# Nanobody design against an NTF2 domain-containing protein

Our target is an NTF2 domain-containing protein from an unclassified Rivularia.

Target sequence: MSTVQFKESILTEVINEPTIQQYFKSLNAGDYDKTASLFAENGVMNPPFESGITGRNAILSYLNKEAVDIKAYPETEAQSKVLEANQSQILVMGRVETPWFAINASWQFVLNENLQISDVKIKLLASMQELFSLKP

Starting nanobody, numbered sequentially along the chain: QVQLVESGGALVQPGGSLRLSCAASGFISDHSLMRWYRQAPGKEREWVAGMIASLGVTSYEDSVKGRFTISRDDARNTVYLQMNSLKPEDTAVYYCNVLKLRIYWGQGTQVTVSS

Computed backbone of the complex, before any changes:
Amino acid sequence: MSTVQFKESILTEVINEPTIQQYFKSLNAGDYDKTASLFAENGVMNPPFESGITGRNAILSYLNKEAVDIKAYPETEAQSKVLEANQSQILVMGRVETPWFAINASWQFVLNENLQISDVKIKLLASMQELFSLKP
Amino acid sequence: QVQLVESGGALVQPGGSLRLSCAASGFISDHSLMRWYRQAPGKEREWVAGMIASLGVTSYEDSVKGRFTISRDDARNTVYLQMNSLKPEDTAVYYCNVLKLRIYWGQGTQVTVSS
């Protein structure tokens, strides 16, 4: 990995929703206190290979343990969809890079009326065979 | 933090069987991806088998299909690799592996198949 571009201006060209911009910016900066603060108090993060994680403190603890040295690079944001109860659903597609692998991923965010993350589902976009055989 | 310790490696004759164990010393979700790898002398580490318990999914490298079986004992937080009809080409250090967001490896256990 001889070069990695961390230009924050690229993020604002891809993501229109400020809460989601801040999610990726803070995550990539390792500022997990900020990342967790973007969730609603009872918000849920559903990372790959884990049960859902409820609440800011639990999300912060998870990020500090599991997300170190992981970068997420959004590439597209689908048009938001207004759900019942003034919630917005936003689909982001992009890449995740870890020290061990790089892979396409999706984030399905649900924002509440205060523009806090009430739910995010994170999926690695690969076949099961590709996931099983990932080489470190 | 998760620590993994493999055991059960031994010297066995061709056609024999072994069961490897991988004991975990931390929480491993049923959603986690559990894998076995092996590395023969002078070769790169290769994937052997994997499973996700919550989905009931297992997968195997072609050369071990029908001979090896991966399984999990949730009560003991342990993953197994049952190896039957062993061949000299199965000689390797066997590693268990858990993929959460990070990757966790054990230190390995030696399997030697020789007459």

All the structures and binding outcomes here are computed predictions, not measurements.

Step 1. In our computational screen, Ser32Ala in CDR1 with Ile103Met in CDR3 is predicted to strengthen binding. Alanine gives up serine's hydrogen bond to the backbone of target Phe49. The longer, flexible methionine keeps the contact with target Trp100 and also reaches Pro136. That extra nonpolar packing may help, though we cannot separate the swaps. We carry both forward.

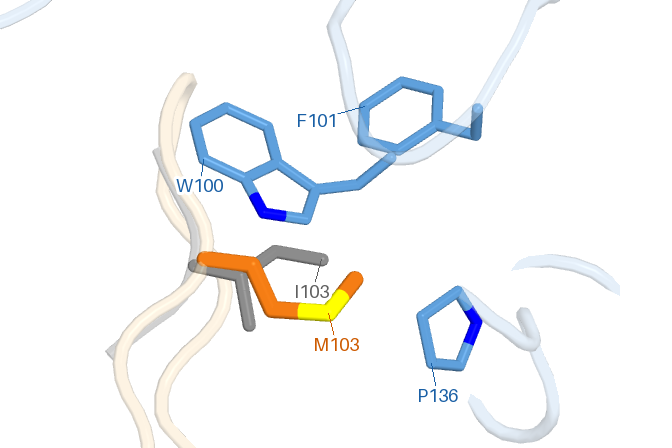
Ile103Met beside target Trp100, Phe101 and Pro136, with the old side chain gray, the new one orange and target residues blue. In every panel, a dashed line is a polar contact in that particular model; some don't hold up in repeat predictions, and the text doesn't count them.

Step 2. All told, the Gly50Asp variant is expected to bind far more weakly than the best design so far. This CDR2 glycine just grazes target Phe132, and with aspartate the model finds no reliable binding arrangement. Plausibly, there is little room for a side chain beside that ring, especially a charged one. We keep glycine.

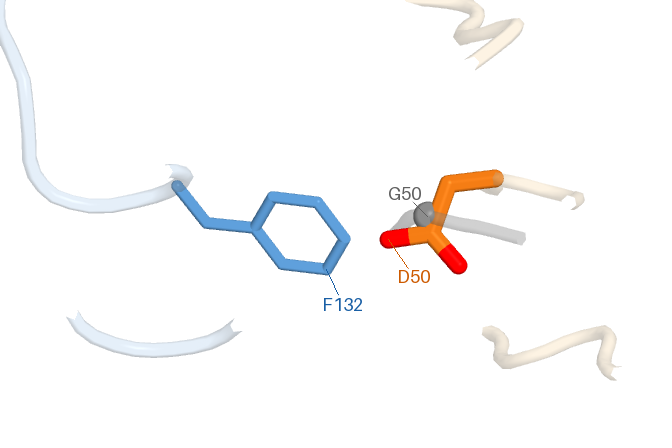
Gly50Asp beside target Phe132.

Step 3. Benchmarked against the best design so far, Ser29Met ranks about equally for predicted binding. The CDR1 serine only brushes target Phe49, Glu50 and Ser51, and methionine finds no lasting contact. Binder Ile52 picks up Phe49, with no evident benefit. We leave this swap behind.

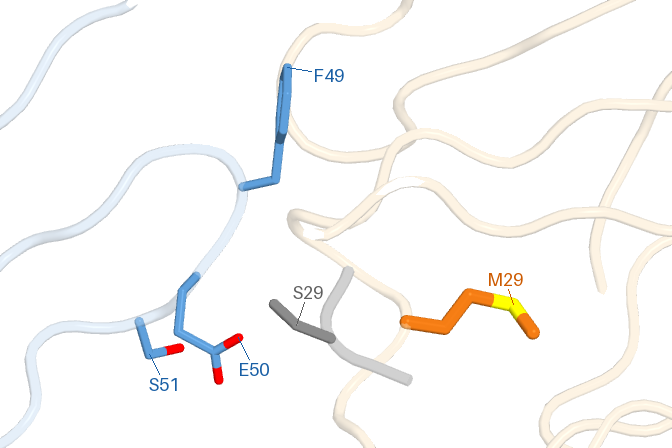
Ser29Met near target Phe49, Glu50 and Ser51.

Step 4. The Leu55Phe variant is predicted to be about as good a binder as the best design so far. In CDR2, leucine hardly reaches target Met128, while phenylalanine rests against it. Aromatic rings suit methionine, but this contact seems to add little, so leucine stays.

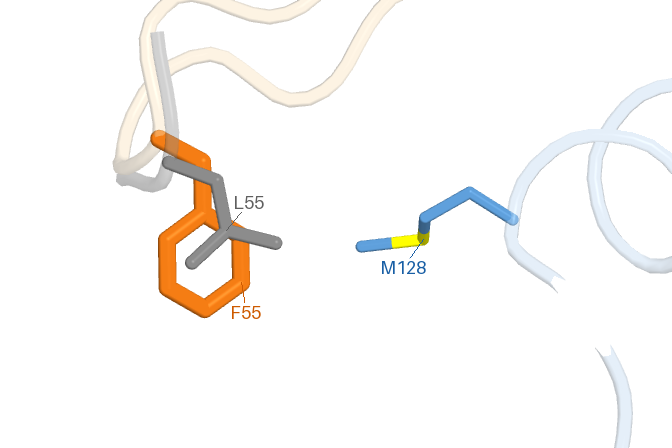
Leu55Phe beside target Met128.

Step 5. Modeling suggests that, with Gly50Asp and Leu101Ile, the binder loses much of its affinity. Leu101, in CDR3, lies against target Tyr62, Glu66, Ala67 and Ile70, but the variant has no dependable placement. Aspartate did this alone in step 2, so we learn little about isoleucine. We keep neither.

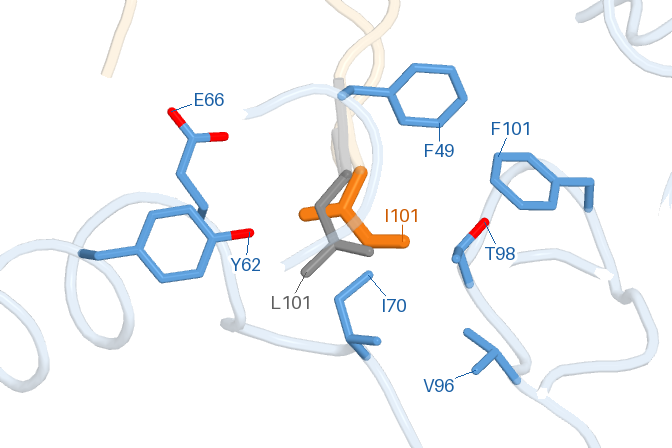
Leu101Ile near target Tyr62, Glu66 and Ile70.

Step 6. Our screen predicts that Ser29Asn, His31Gln, Arg35Gln and Leu101Phe together weaken binding greatly. Asn29 gains a hydrogen bond to the backbone of target Phe49, while Gln31 keeps Phe49 but loses histidine's contacts with Glu50 and Ser51. Phe101 in the binder retains target Ile70 and trades leucine's other partners for Pro48.

Now look at Arg35 in CDR1. It donates hydrogen bonds to the backbone of target Phe132 and Leu134, and the shorter glutamine makes neither. Binder Tyr37 loses its bond to Leu134 too. Loosening this anchor is a plausible cause, though no swap is isolated. We discard all four.

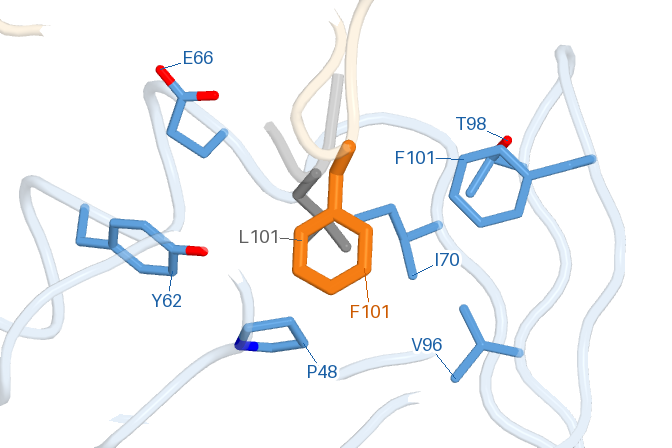
Leu101Phe near target Pro48, Tyr62, Glu66 and Ile70.

Step 7. All told, the Leu33Met variant is expected to bind more strongly. Both side chains at this CDR1 position sit against target Phe49, Leu131 and Phe132. Elsewhere, binder Arg45 gains target Pro136, and Arg35 loses its bond to Leu134. These contacts do not really explain the gain; perhaps unbranched methionine fits better between the aromatic rings. We carry it forward.

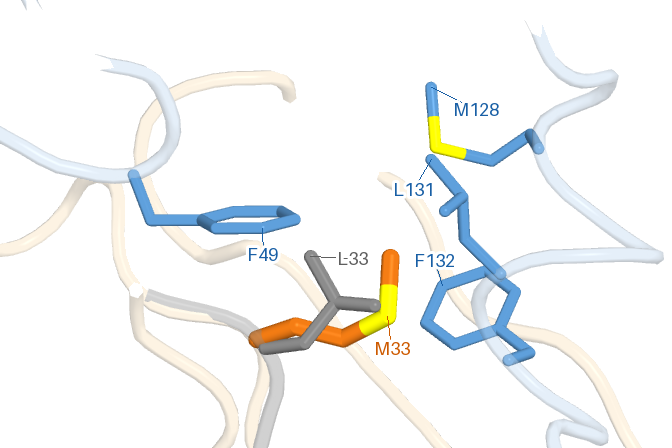
Leu33Met among target Phe49, Met128, Leu131 and Phe132.

Step 8. Set against the best design so far, Met103Phe ranks lower for predicted binding. Methionine here touches target Trp100 and Leu134, and phenylalanine adds Phe101 and Pro136. Binder Arg35 regains its bond to Leu134, while Arg45 leaves Pro136. So touching more residues does not guarantee a better fit, and the rigid ring may sit less comfortably. Methionine stays.

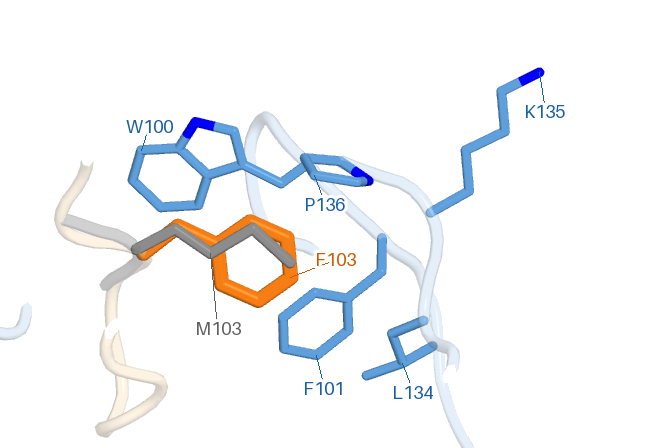
Met103Phe among target Trp100, Phe101, Leu134 and Pro136.

Step 9. With His31Asp, Met33Leu, Leu99Met and Lys100Gly, we have a far worse predicted binder than the best design so far. Asp31 keeps target Phe49 and Glu50 but loses Ser51, and Leu33 keeps the same partners while undoing step 7. In CDR3, Met99 adds target Leu134 to leucine's contacts with Phe49 and Phe101. Gly100 gives up lysine's salt bridges to target Glu50 and Glu66. It is tempting to blame those bridges, but this variant cannot tell us. We keep none of it.

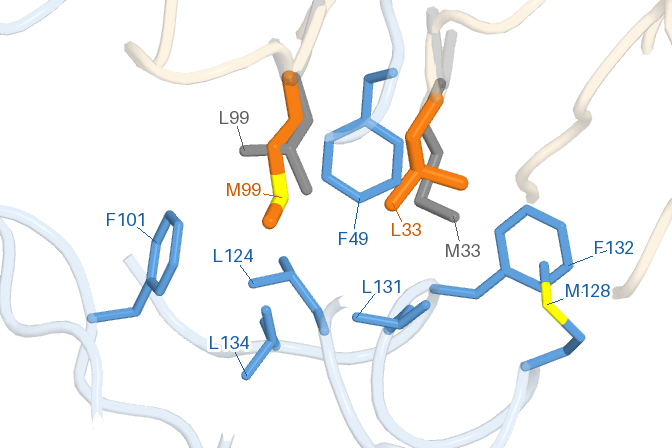
Met33Leu and Leu99Met near target Phe49, Phe101, Leu131, Phe132 and Leu134.

Step 10. Modeling suggests that Val57Thr with Leu101Tyr costs the binder a great deal of affinity. In CDR2, valine nestles against target Met128 and Phe132, whereas the more polar threonine only skims them. Tyr101 keeps target Glu66 but trades Ala67 and Ile70 for Lys65. Binder Met33 also loses Phe49, and Arg102 loses its bond to the backbone of target Val68. Either swap could be disturbing the fit, and we drop both.

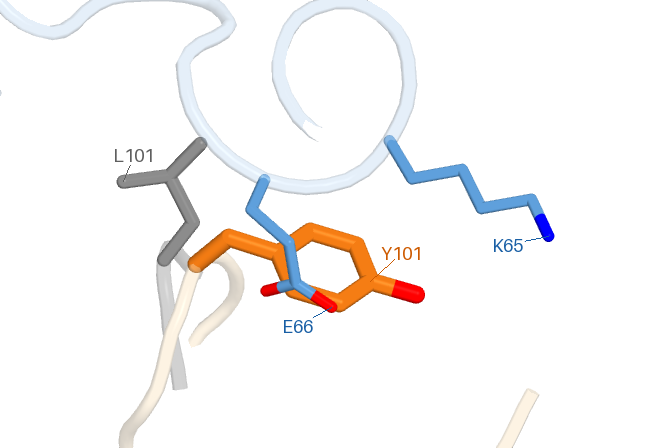
Leu101Tyr near target Lys65 and Glu66, with the old binder laid onto the new pose.

Step 11. In our screen, Arg35Lys, Gly50Ser, Leu55Gln and Lys100Thr are predicted to weaken binding sharply. Lys35 preserves arginine's current hydrogen bonds to the backbone of target Leu131 and Phe132. Ser50 adds one to Phe132, so a small side chain can be accommodated, though perhaps at a cost. Gln55 loosens leucine's contact with target Met128, and Thr100 replaces the salt bridges with a hydrogen bond to target Glu66. No single culprit emerges, and all four are dropped.

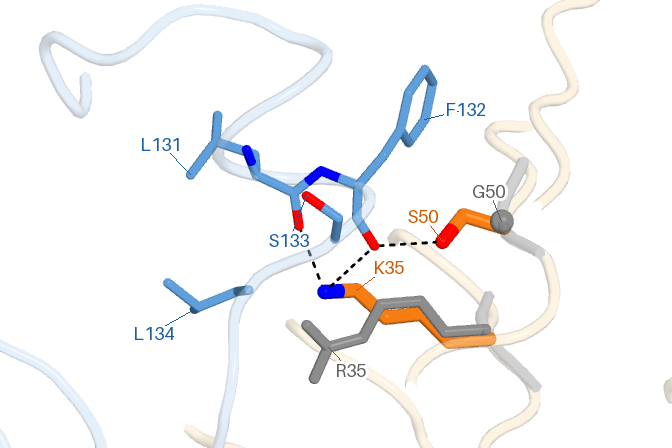
Arg35Lys and Gly50Ser beside target Leu131, Phe132, Ser133 and Leu134.

Step 12. All told, the variant with His31Asp, Ile52Val, Leu99Phe and Lys100Gly is expected to bind more strongly. Where Leu99 meets target Phe49 and Phe101, phenylalanine also reaches Leu124, Leu131 and Leu134. Val52 in CDR2 keeps target Met128 and Phe132 and adds Phe49. Asp31 loses target Ser51, which binder Ser29 now hydrogen bonds. Binder Met33 gains Met128, while Leu101 leaves Glu66 and Ile70.

Notice that Gly100 again gives up the salt bridges, so they are dispensable in this setting. Asp31 and Gly100 also appeared in step 9, which points to positions 33, 52 and 99 for the difference. Fuller packing of the hydrophobic patch by Phe99 is an appealing explanation, but it is never tested alone. We carry all four forward.

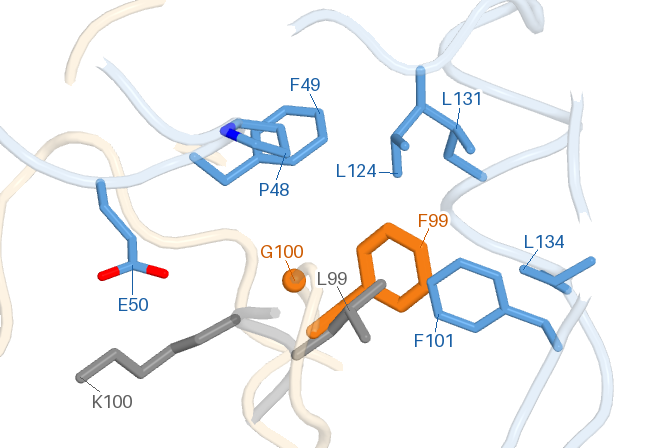
Leu99Phe and Lys100Gly near target Phe49, Glu50, Phe101, Leu124, Leu131 and Leu134.

Step 13. Benchmarked against the best design so far, Met33Phe with Tyr104Phe ranks far lower for predicted binding. The model cannot place this variant with confidence. Met33 sits among target Phe49, Met128, Leu131 and Phe132, where a ring may be too bulky. Meanwhile, CDR3 loses the Tyr104 hydroxyl that bonds to target Glu66. Either could matter, and we keep neither swap.

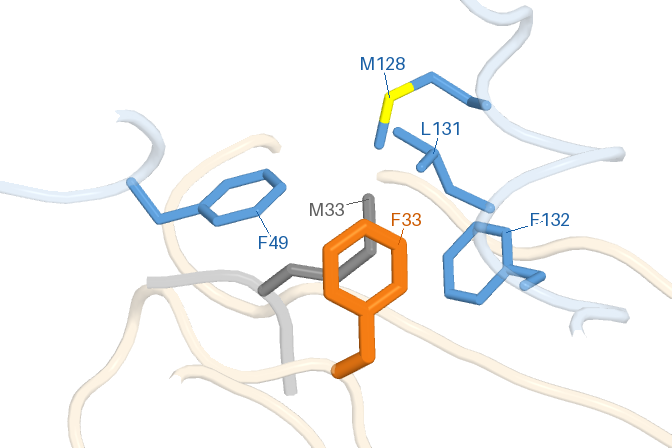
Met33Phe among target Phe49, Met128, Leu131 and Phe132.

Step 14. The Gly50Asn variant is predicted to be a far worse binder than the best design so far. Glycine's light touch on target Phe132 again gives way to no reliable arrangement. Asparagine is about aspartate's size but neutral, so crowding looks a likelier explanation than charge alone. Glycine stays.

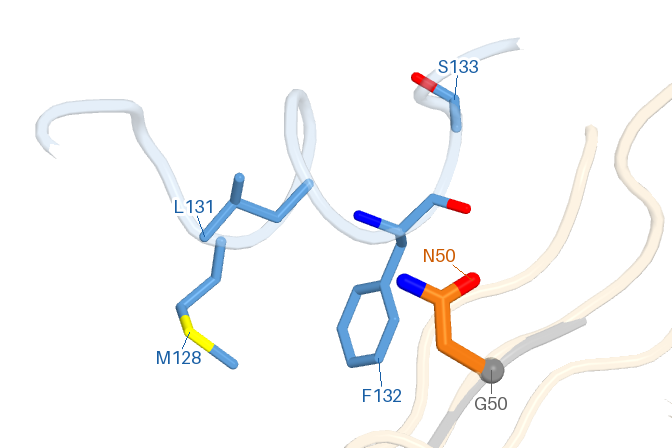
Gly50Asn near target Leu131, Phe132 and Ser133, with the variant laid onto the earlier design's pose.

Step 15. Modeling suggests that, with Ser59His and Leu101Tyr, the binder roughly retains its affinity. In CDR2, histidine lies against target Gln129 and Phe132 but lacks serine's hydrogen bond to Gln129. Leu101 by now touches target Pro48 and Val96; tyrosine keeps Pro48 and trades Val96 for Tyr62, Ile70 and Thr98. Binder Arg35 and Arg102 each lose a hydrogen bond, so gains and losses may cancel. Tyrosine is tolerated here, hinting that step 10 reflected Thr57 or the earlier CDR3 setting. We adopt neither swap.

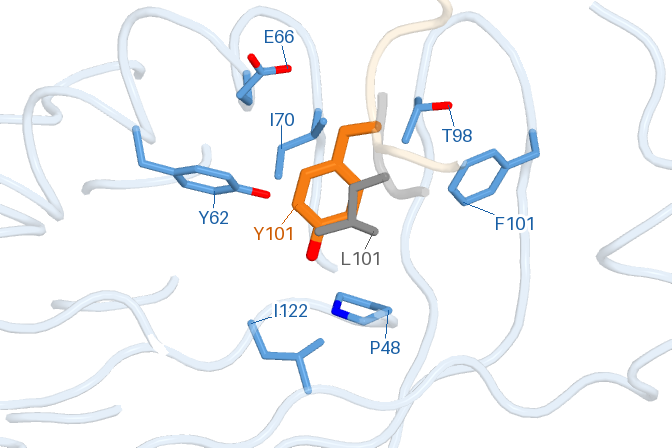
Leu101Tyr near target Pro48, Tyr62, Ile70 and Thr98.

That leaves the step 12 design as the best overall, with a confidently modeled interface and far stronger predicted binding than the start. It carries His31Asp, Ser32Ala, Leu33Met, Ile52Val, Leu99Phe, Lys100Gly and Ile103Met.

Final sequence: QVQLVESGGALVQPGGSLRLSCAASGFISDDAMMRWYRQAPGKEREWVAGMVASLGVTSYEDSVKGRFTISRDDARNTVYLQMNSLKPEDTAVYYCNVFGLRMYWGQGTQVTVSS

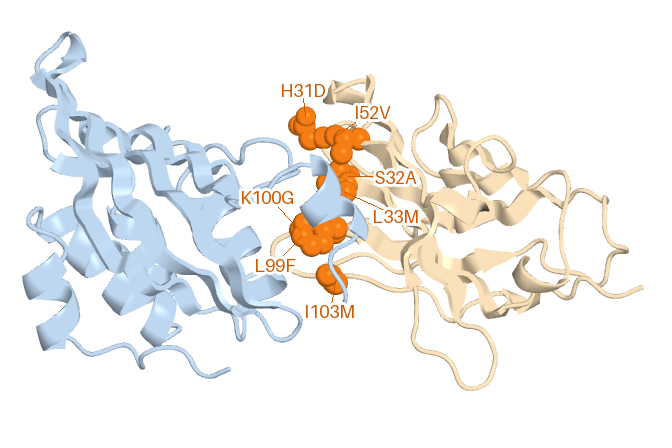
The whole final complex, with the target pale blue, the binder pale orange and side chains that differ from the start as orange spheres.

So what does this target want? The predictions favor close nonpolar packing on its loop residue Phe49, its strand residues Phe101 and Leu124, and the helix bearing Met128, Leu131 and Phe132. On the binder, that means flexible methionine at 33 and, in the combination tested, valine at 52 and phenylalanine at 99, with Val57 and Trp47 also covering target Phe132. Beside target Trp100, they prefer methionine to phenylalanine at binder position 103.

The favored designs also keep their hydrogen bonds: binder Arg35, Tyr37 and Trp47 hold the target backbone from Leu131 to Leu134, while Arg102 and Tyr104 engage target Glu66. The salt bridges from binder position 100 appear optional, and extra bulk at 29 or 55 brings little.

Above all, the predictions favor glycine at binder position 50, avoiding aspartate and asparagine. More tentatively, since these swaps came with others, they argue against a ring at 33, glutamine at 35, threonine at 57 and losing the hydroxyl at 104.